# Fitting a minibinder to a BPL/LPL catalytic domain

The surface the binder covers is a stretch of β-strand flanked by loops and the start of a helix, where aromatic rings and small nonpolar side chains lie among several arginines. It belongs to a BPL/LPL catalytic domain-containing protein from a Verrucomicrobiota bacterium.

Target sequence: MIFAALTEVLDPEPHNAALNMALDEVLLASCTAPLLRVYRWAQPAVSFGYFGKVADVEAAWPGREMVRRWTGGGIVPHGTDVTYTLIVPRGCAFARRAPEESYRAIHEQLAVLLAAHGAEVRVTTIASNPISAACFENPARYDILAAEGKVAGAAQRRTRAGLLHQGSIQSVARPAEVGAQLGKTFTTMLTRRPLTPDELAAGNALAAAKYATEAWLRRV

The binder has 67 residues, with a helix and three strands.

Starting sequence: MVKELNFSEDELIDLVFGDDGSDDDDNWEFDYIFSISPDGKPKYFLIRTNKDNPDVIVYRYYFYDLW

Modelled complex:
């Protein structure tokens, strides 16, 4: 159990990549309690971290919709993964945890969930040597691994508003079922609410002003 | 230019969450980005932003897995 209480923001409509990234930032700016958003992508996409070089993404994933994340981390393909974000306001004790501790805590609960769905996985304690430019293929400390490779990873950003944790779970046999159970693995006091029209409007505005722009995408 | 800075975790959290209002008085915020570099080492990036002007100063805090 990571959170005393958690609200799942229900967002069933698939979105383009820029809107998905913008919604996470909008929710962090306005949240007053820990939130979970599990979401889908309108078409195959690739996200990459704040410091990533766009040329590397274009080389690895030619022709695929690209978006630069506000968080760090590497290149992550989307479309068939379970993509989720935890949004933790500054007033929640979890937002003040050490970065590696928070990463481990989330992934230990994810590993329990994945094992309950029949996956043979472990949370790694040792970084491996880079295998490819696609950073999701390179296990990092506290990623979740199966025999065939990395299954889950995440990237984080802390701002004055709180903690943003953007995660991806790959190679899941039943992604809708795993996605539906994420909230219950993080809390015993799960509530749900829809994404509001105001949040969606703010997300679209931020996507247009930032995440969908060439200036943001190609900042490096 | 990127400079390495040494912060304790408490100092880092205090910088980011400047909830006592000190960062507001300076019109600057710190963001903290956790990442794992290609060499496998965790990297903790501090980014300084101005609320009124986009002026980003990137600071790095390296957390070594030494113990």
């Amino acid at each position: 159990m990571i959170f005393a209480a958690l609200t799942e923001v229900l967002d069933p409509e698939p979105h383009n990549a820029a809107l998905n990234m913008a919604l996470d930032e909008v929710l962090l700016a306005s949240c007053t309690a820990p939130l979970l958003r599990v979401y889908r992508w309108a078409q195959p996409a690739v996200s990459f971290g704040y410091f990533g070089k766009v040329a590397d993404v274009e080389a690895a994933w030619p022709g695929r919709e690209m978006v630069r994340r506000w968080t760090g981390g590497g290149i992550v393909p989307h479309g068939t993964d379970v993509t989720y974000t935890l949004i933790v306001p500054r007033g929640c004790a979890f937002a003040r945890r050490a970065p590696e501790e928070s990463y481990r805590a989330i992934h230990e609960q994810l590993a329990v969930l994945l094992a309950a769905h029949g996956a043979e996985v472990r949370v790694t304690t040792i970084a491996s040597n880079p295998i490819s430019a696609a950073c999701f293929e390179n296990p990092a400390r506290y990623d979740i691994l199966a025999a065939e490779g990395k299954v889950a990873g995440a990237a984080q950003r802390r701002t004055r508003a709180g903690l943003l944790h953007q995660g991806s779970i790959q190679s899941v046999a039943r992604p809708a079922e795993v996605g539906a159970q994420l909230g219950k693995t993080f809390t015993t006091m799960l509530t749900r609410r829809p994404l509001t029209p105001d949040e969606l409007a703010a997300g679209n505005a931020l996507a247009a002003a930032k995440y969908a722009t060439e200036a943001w995408l190609r900042r490096v | 230019m990127v400079k390495e800075l040494n912060f304790s975790e408490d100092e880092l959290i205090d910088l980011v969450f400047g909830d006592d209002g000190s960062d507001d008085d300076d019109n600057w915020e710190f963001d903290y980005i956790f990442s794992i570099s290609p060499d496998g080492k965790p990297k903790y990036f501090l980014i300084r932003t101005n609320k009124d002007n986009p002026d980003v100063i990137v600071y790095r805090y390296y957390f070594y897995d030494l113990w």

Every complex here is a model, and every binding outcome is predicted from such models rather than measured. Each trial makes replacements in the template, the best binder so far. The starting design has no reliable placement on the target.

## Trial 1: tyrosine 44 to phenylalanine

Changing tyrosine 44 to phenylalanine makes predicted binding weaker. The replacement removes a hydroxyl from the binder's second strand, but neither version docks convincingly, so contacts cannot explain the loss.

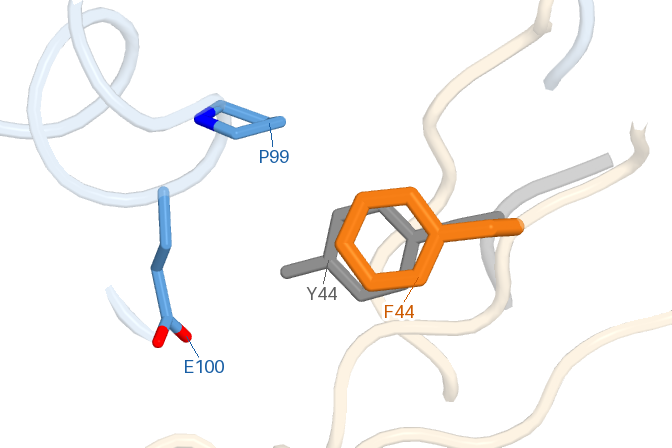
Tyrosine 44 to phenylalanine near target Pro99 and Glu100, with the old side chain gray, the new one orange and target residues blue. Here and below, any dashes link polar atoms that lie close in one sampled model; the text goes by what most predictions agree on, which may be fewer bonds.

## Trial 2: isoleucine 33 to glutamate

With isoleucine 33 changed to glutamate, computed binding goes down. A charge replaces a hydrocarbon on the first strand, and the binder's placement remains uncertain. The template is unchanged.

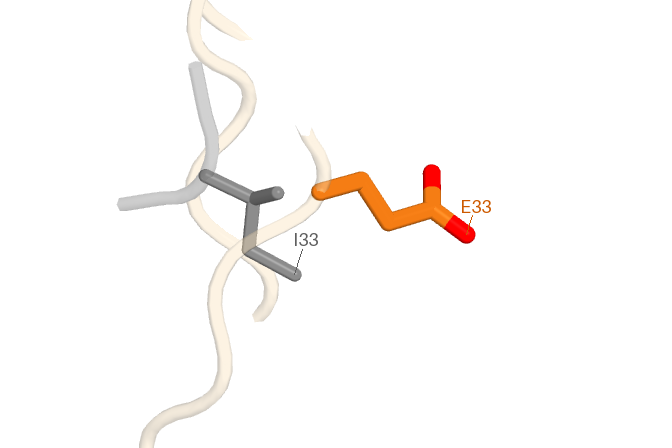
Isoleucine 33 to glutamate, with the old binder laid onto the new pose and no target residue close enough to draw.

## Trial 3: phenylalanine 17 to leucine, aspartate 31 to isoleucine, phenylalanine 63 to lysine

This trio scores below the template. It alters the helix, first strand and third strand together, and without a trustworthy complex the loss cannot be traced to any one site.

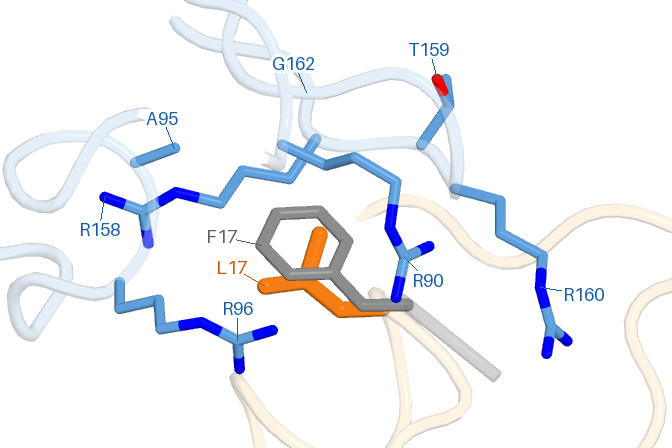
Phenylalanine 17 to leucine, with target residues including Arg90, Arg96 and Arg160.

## Trial 4: phenylalanine 17 to tyrosine, isoleucine 33 to aspartate, serine 35 to tyrosine

By the model, this variant is less likely to bind. The helix gains a hydroxyl, and the first strand a charge and a bulky ring, but there is still no defined interface to interpret.

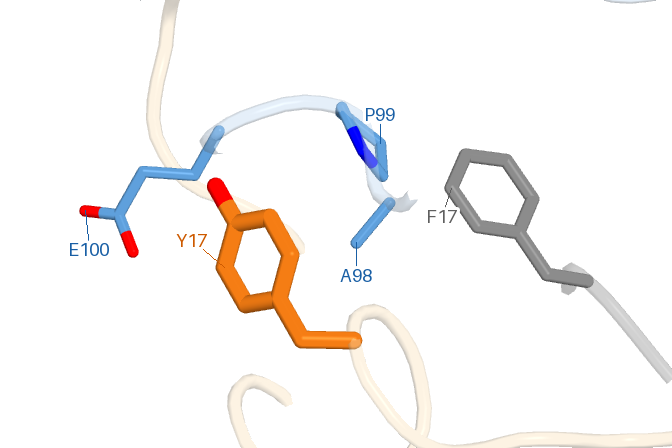
Phenylalanine 17 to tyrosine near target Ala98, Pro99 and Glu100, with the old binder laid onto the new pose.

## Trial 5: glutamate 29 to lysine

Taking glutamate 29 to lysine is inferior by the score. A positive charge on the first strand might suit an arginine-rich surface poorly, though no dependable pose supports that guess. The starting design remains the template.

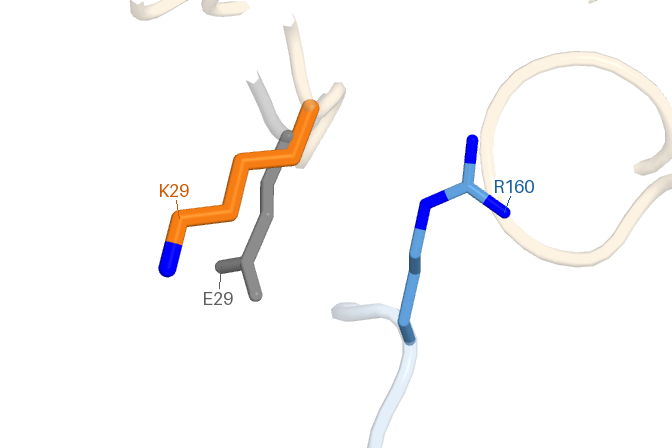
Glutamate 29 to lysine beside target Arg160.

## Trial 6: isoleucine 33 to leucine

Changing isoleucine 33 to leucine makes predicted binding far stronger, and this becomes the template. The previously unplaced binder now settles into a defined position, with Leu33 of its first strand resting against target Tyr50, Thr71 and Arg157.

The two side chains are isomers, so the likely explanation is shape. Isoleucine branches next to the backbone, whereas leucine branches one carbon farther out. That may let it fit among the tyrosine ring, the threonine methyl and the arginine's aliphatic stem. A nonpolar seat would also be consistent with the poor showing of the variants carrying acids here.

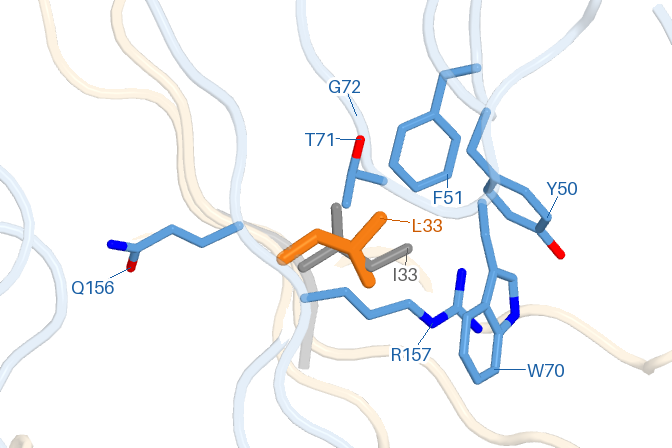
Isoleucine 33 to leucine among target residues including Tyr50, Phe51, Thr71 and Arg157.

## Trial 7: tyrosine 32 to leucine, phenylalanine 45 to threonine, isoleucine 57 to glutamate

Computed binding goes up, and all three replacements are carried forward. Binder Leu32 gives up the tyrosine's contact with target Pro99 but keeps the main-chain hydrogen bond to target Arg158. On the second strand, Thr45 meets target Phe51 as the phenylalanine did. Loop position 57 makes no lasting contact before or after.

Elsewhere, binder Pro42 comes against target Glu100, while binder Lys51 approaches target Arg160, a potentially repulsive pairing. These mixed changes do not single out a cause.

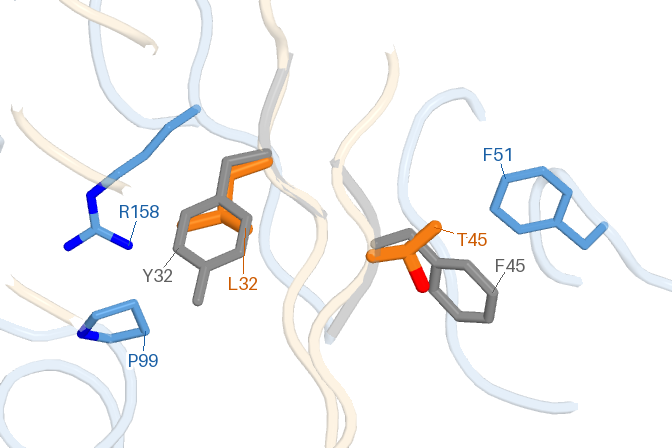
Tyrosine 32 to leucine and phenylalanine 45 to threonine, with target Phe51, Pro99 and Arg158.

## Trial 8: isoleucine 13 to valine, isoleucine 47 to glutamate, threonine 49 to isoleucine

The variant scores about level with the template and is not kept. In the helix, the shorter Val13 still touches target Arg96 and Pro99 but no longer reaches Arg158. On the second strand, Glu47 loses target Phe51, stays against Tyr50, and adds a hydrogen bond to that tyrosine and a salt bridge to Arg157. Binder position 49 stays out of the interface. Polar gains may be offsetting lost packing.

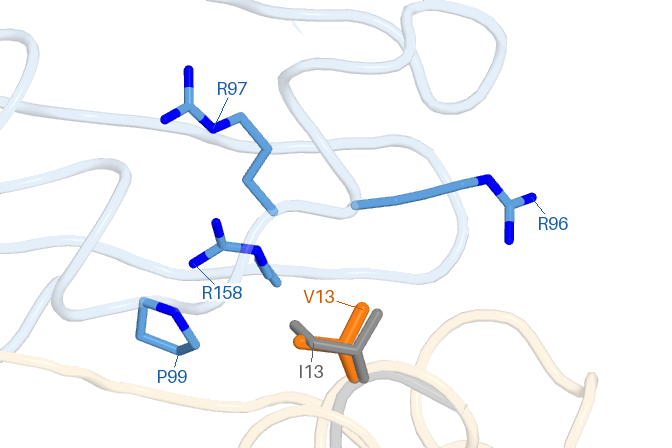
Isoleucine 13 to valine, with target Arg96, Arg97, Pro99 and Arg158.

## Trial 9: aspartate 20 to leucine, proline 38 to aspartate, tyrosine 62 to histidine

Predicted binding is essentially unchanged, so the template stands. Loop positions 20 and 38 have no steady partner in either form. On the third strand, His62 picks up a contact with target Phe51 that the tyrosine lacked, and binder Ile36 meets target Arg141. Extra contacts need not bring a net benefit.

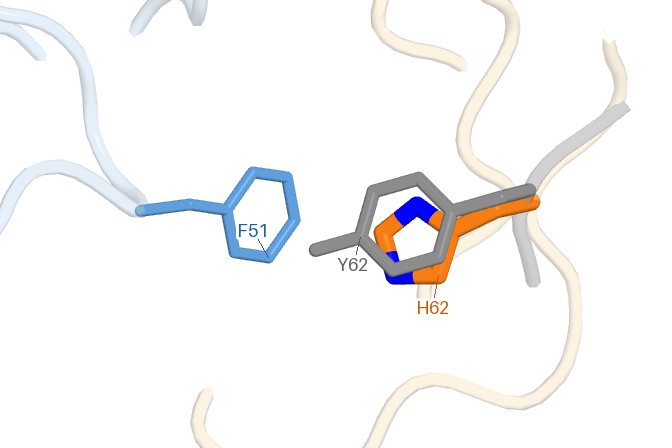
Tyrosine 62 to histidine beside target Phe51.

## Trial 10: isoleucine 13 to valine, serine 35 to alanine

This pair is comparable to the template by the score and is set aside. Val13 again loses target Arg158, while Ala35 lies against target Ala155 just as serine did, suggesting that the hydroxyl is dispensable. Binder Glu29 gains contact with target Arg160, and binder Asp55 forms a salt bridge with target Lys210, without tipping the balance.

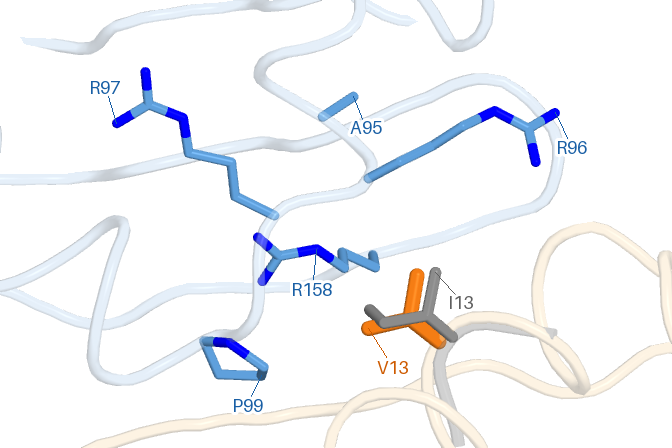
Isoleucine 13 to valine, with target residues including Ala95, Arg96, Pro99 and Arg158.

## Trial 11: proline 38 to aspartate

Alone, proline 38 to aspartate leaves computed binding about where it was. Neither residue holds on to the target from this loop, and the proline stays.

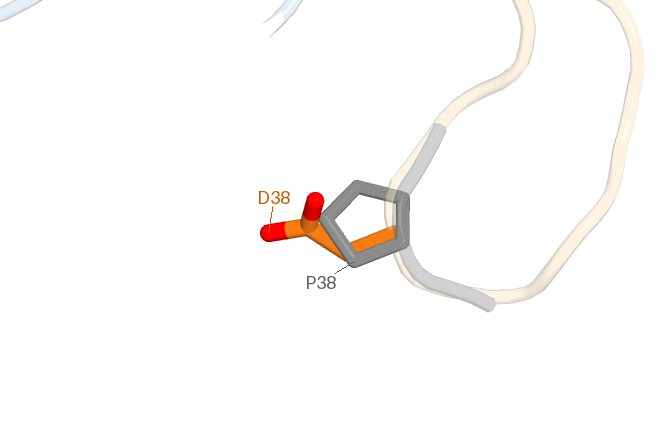
Proline 38 to aspartate, with no target residue near enough to draw.

## Trial 12: glutamate 9 to glutamine, aspartate 10 to glutamine

The double replacement scores above the template and takes its place. In the binder's helix, Glu9 lay against target Ala98 and Pro99 and hydrogen-bonded to the backbone of Glu100, uncomfortably near that residue's negative charge. Neutral Gln9 keeps those interactions and also packs against Glu100. Gln10 reaches the backbone of target Arg96 with a hydrogen bond, where the aspartate had no regular partner. The salt bridge from binder Asp55 to target Lys210 appears too.

Relief of repulsion and the added hydrogen bond are both plausible causes, and this trial cannot separate them.

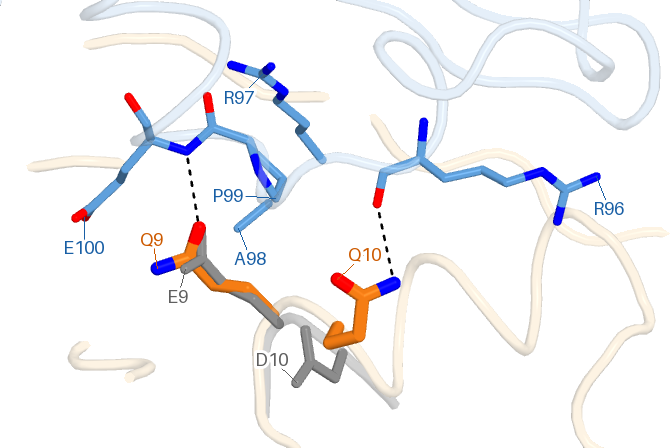
Glutamate 9 and aspartate 10, each to glutamine, beside target Arg96 through Glu100.

## Trial 13: glutamine 10 to histidine, leucine 32 to histidine, glutamate 57 to aspartate

By the model, this combination is far less likely to bind, and it is dropped. In the template, Gln10 bonds to the backbone of target Arg96, Leu32 pairs its main chain with target Arg158, and Glu57 by now hydrogen-bonds to target Tyr50. The variant has no reliable placement at all. Histidine might disturb the strand pairing or the helix contact, and aspartate might be too short for the tyrosine, but the effects cannot be disentangled.

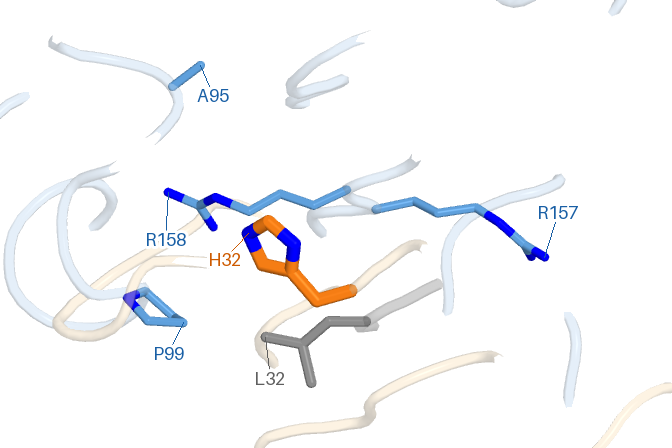
Leucine 32 to histidine near target Ala95, Pro99, Arg157 and Arg158, with the variant laid onto the template's pose.

## Trial 14: isoleucine 47 to methionine

Predicted binding is weaker with isoleucine 47 changed to methionine, so isoleucine stays. Both side chains contact target Tyr50 and Phe51. Elsewhere, binder Ile36 gains target Ala140 and the backbone of binder Pro38 bonds to target Asn138, while Gln10 loses its bond to target Arg96. The longer, more flexible methionine may shift the binder's seating at the helix's expense.

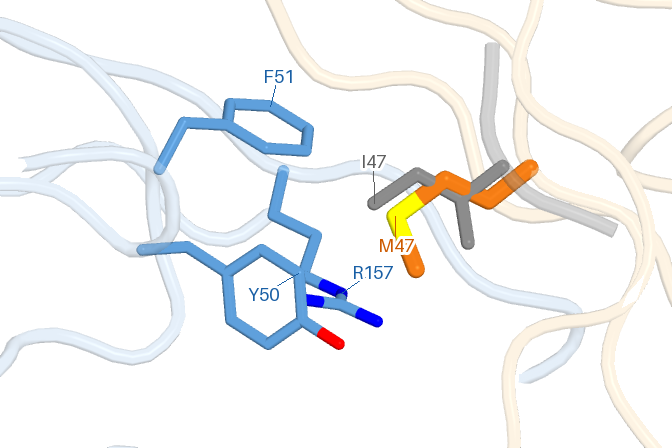
Isoleucine 47 to methionine, with target Tyr50, Phe51 and Arg157.

## Trial 15: proline 38 to aspartate

On the current template, proline 38 to aspartate makes no appreciable difference to predicted binding. The position again lacks a stable target contact either way, and the replacement is not retained.

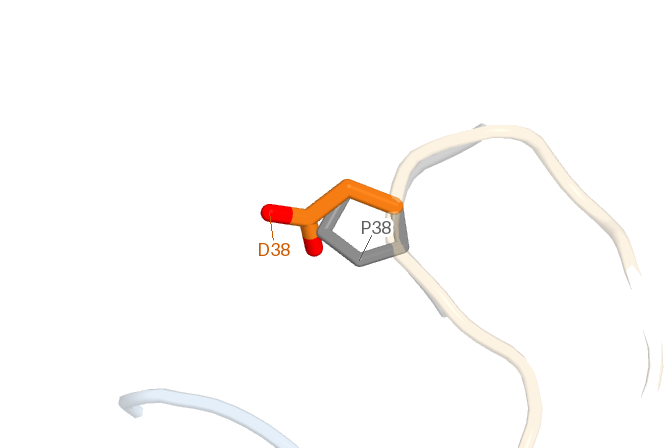
Proline 38 to aspartate, with no target residue within drawing range.

## Trial 16: isoleucine 13 to valine, tyrosine 59 to glutamate

Computed binding goes down with this pair, leaving the template in place. Val13 keeps target Arg96 and Arg158 this time but loses Pro99. Position 59, on the third strand, engages the target in neither form. Since the earlier Val13 variants were neutral, Glu59 may be acting through the binder's own sheet, although the lost proline contact could also matter.

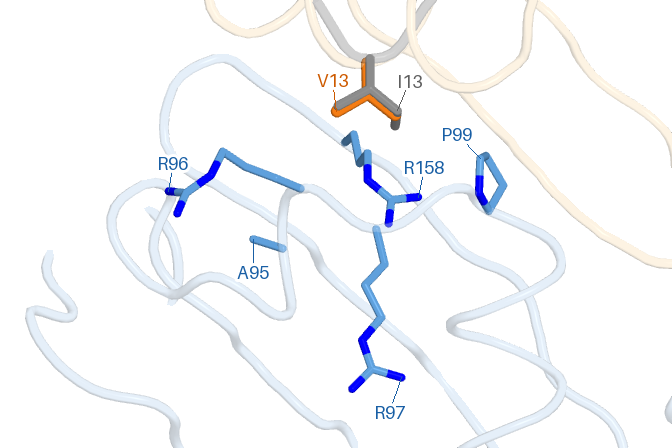
Isoleucine 13 to valine amid target residues including Arg96, Pro99 and Arg158.

## Trial 17: aspartate 20 to leucine, leucine 33 to glutamate, proline 42 to glycine

This variant scores far below the template and is discarded. Before the change, Leu33 nestles among target Tyr50, Phe51, Thr71 and Arg157, Pro42 touches target Glu100, and Asp20 has no steady partner. Afterwards the binder has no well-defined position. A carboxylate in the leucine's largely nonpolar seat is the leading suspect, in keeping with trial 2, but glycine could also loosen the second strand.

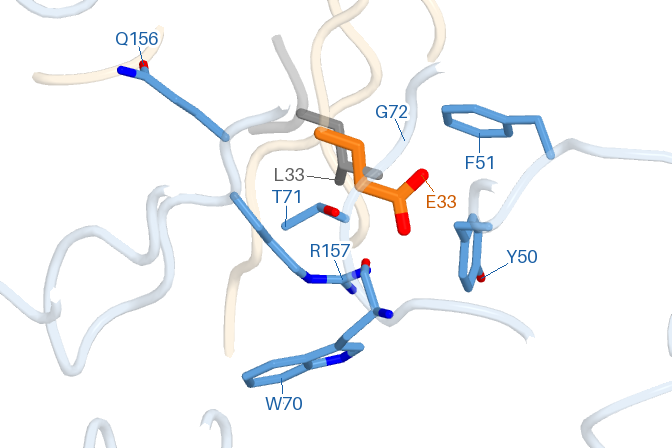
Leucine 33 to glutamate near target Tyr50, Phe51, Thr71 and Arg157, with the variant laid onto the template's pose.

## The final design

The best design is the template from trial 12, with a confidently modelled interface and far stronger predicted binding than the start. It carries Gln9, Gln10, Leu32, Leu33, Thr45 and Glu57.

Final sequence: MVKELNFSQQELIDLVFGDDGSDDDDNWEFDLLFSISPDGKPKYTLIRTNKDNPDVEVYRYYFYDLW

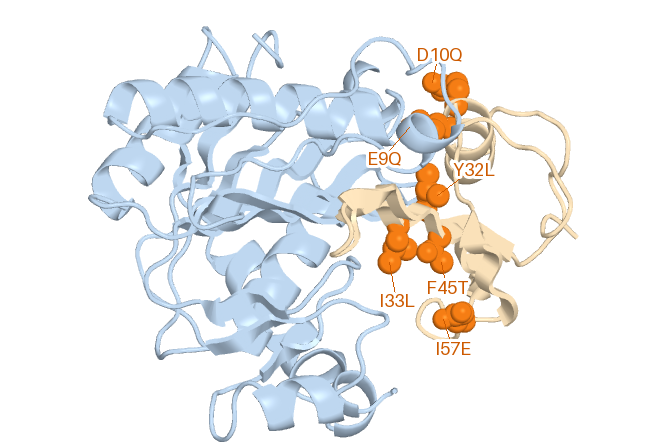
The whole final complex, with the target pale blue, the binder pale orange and side chains that differ from the start as orange spheres.

## What this target wants from a binder

The predictions favor a strand that pairs with the target's own, through main-chain bonds from binder Leu32 and Phe34 to target Arg158 and Gln156. Between them, position 33 wants leucine, the only replacement shown to help by itself. Nonpolar packing surrounds it: binder Phe34 and Ile36 meet target Tyr103, while Ile47 covers target Tyr50 and Phe51.

On the helix, the models favor neutral hydrogen-bonding side chains at 9 and 10, tested only as a pair. Hydrophobic Ile13, Val16 and Phe17 continue the interface across target Arg96, Arg158 and their neighbours. Binder Asp19, Glu29, Asp31 and Asp55 form salt bridges with target arginines and Lys210, though their individual worth is not established.

The predictions argue against an acid or isoleucine at 33, methionine at 47, and probably a negative charge beside target Glu100. Changing 10 and 32 to histidine while shortening 57 is also costly, whereas loop position 38 accepts proline or aspartate about equally.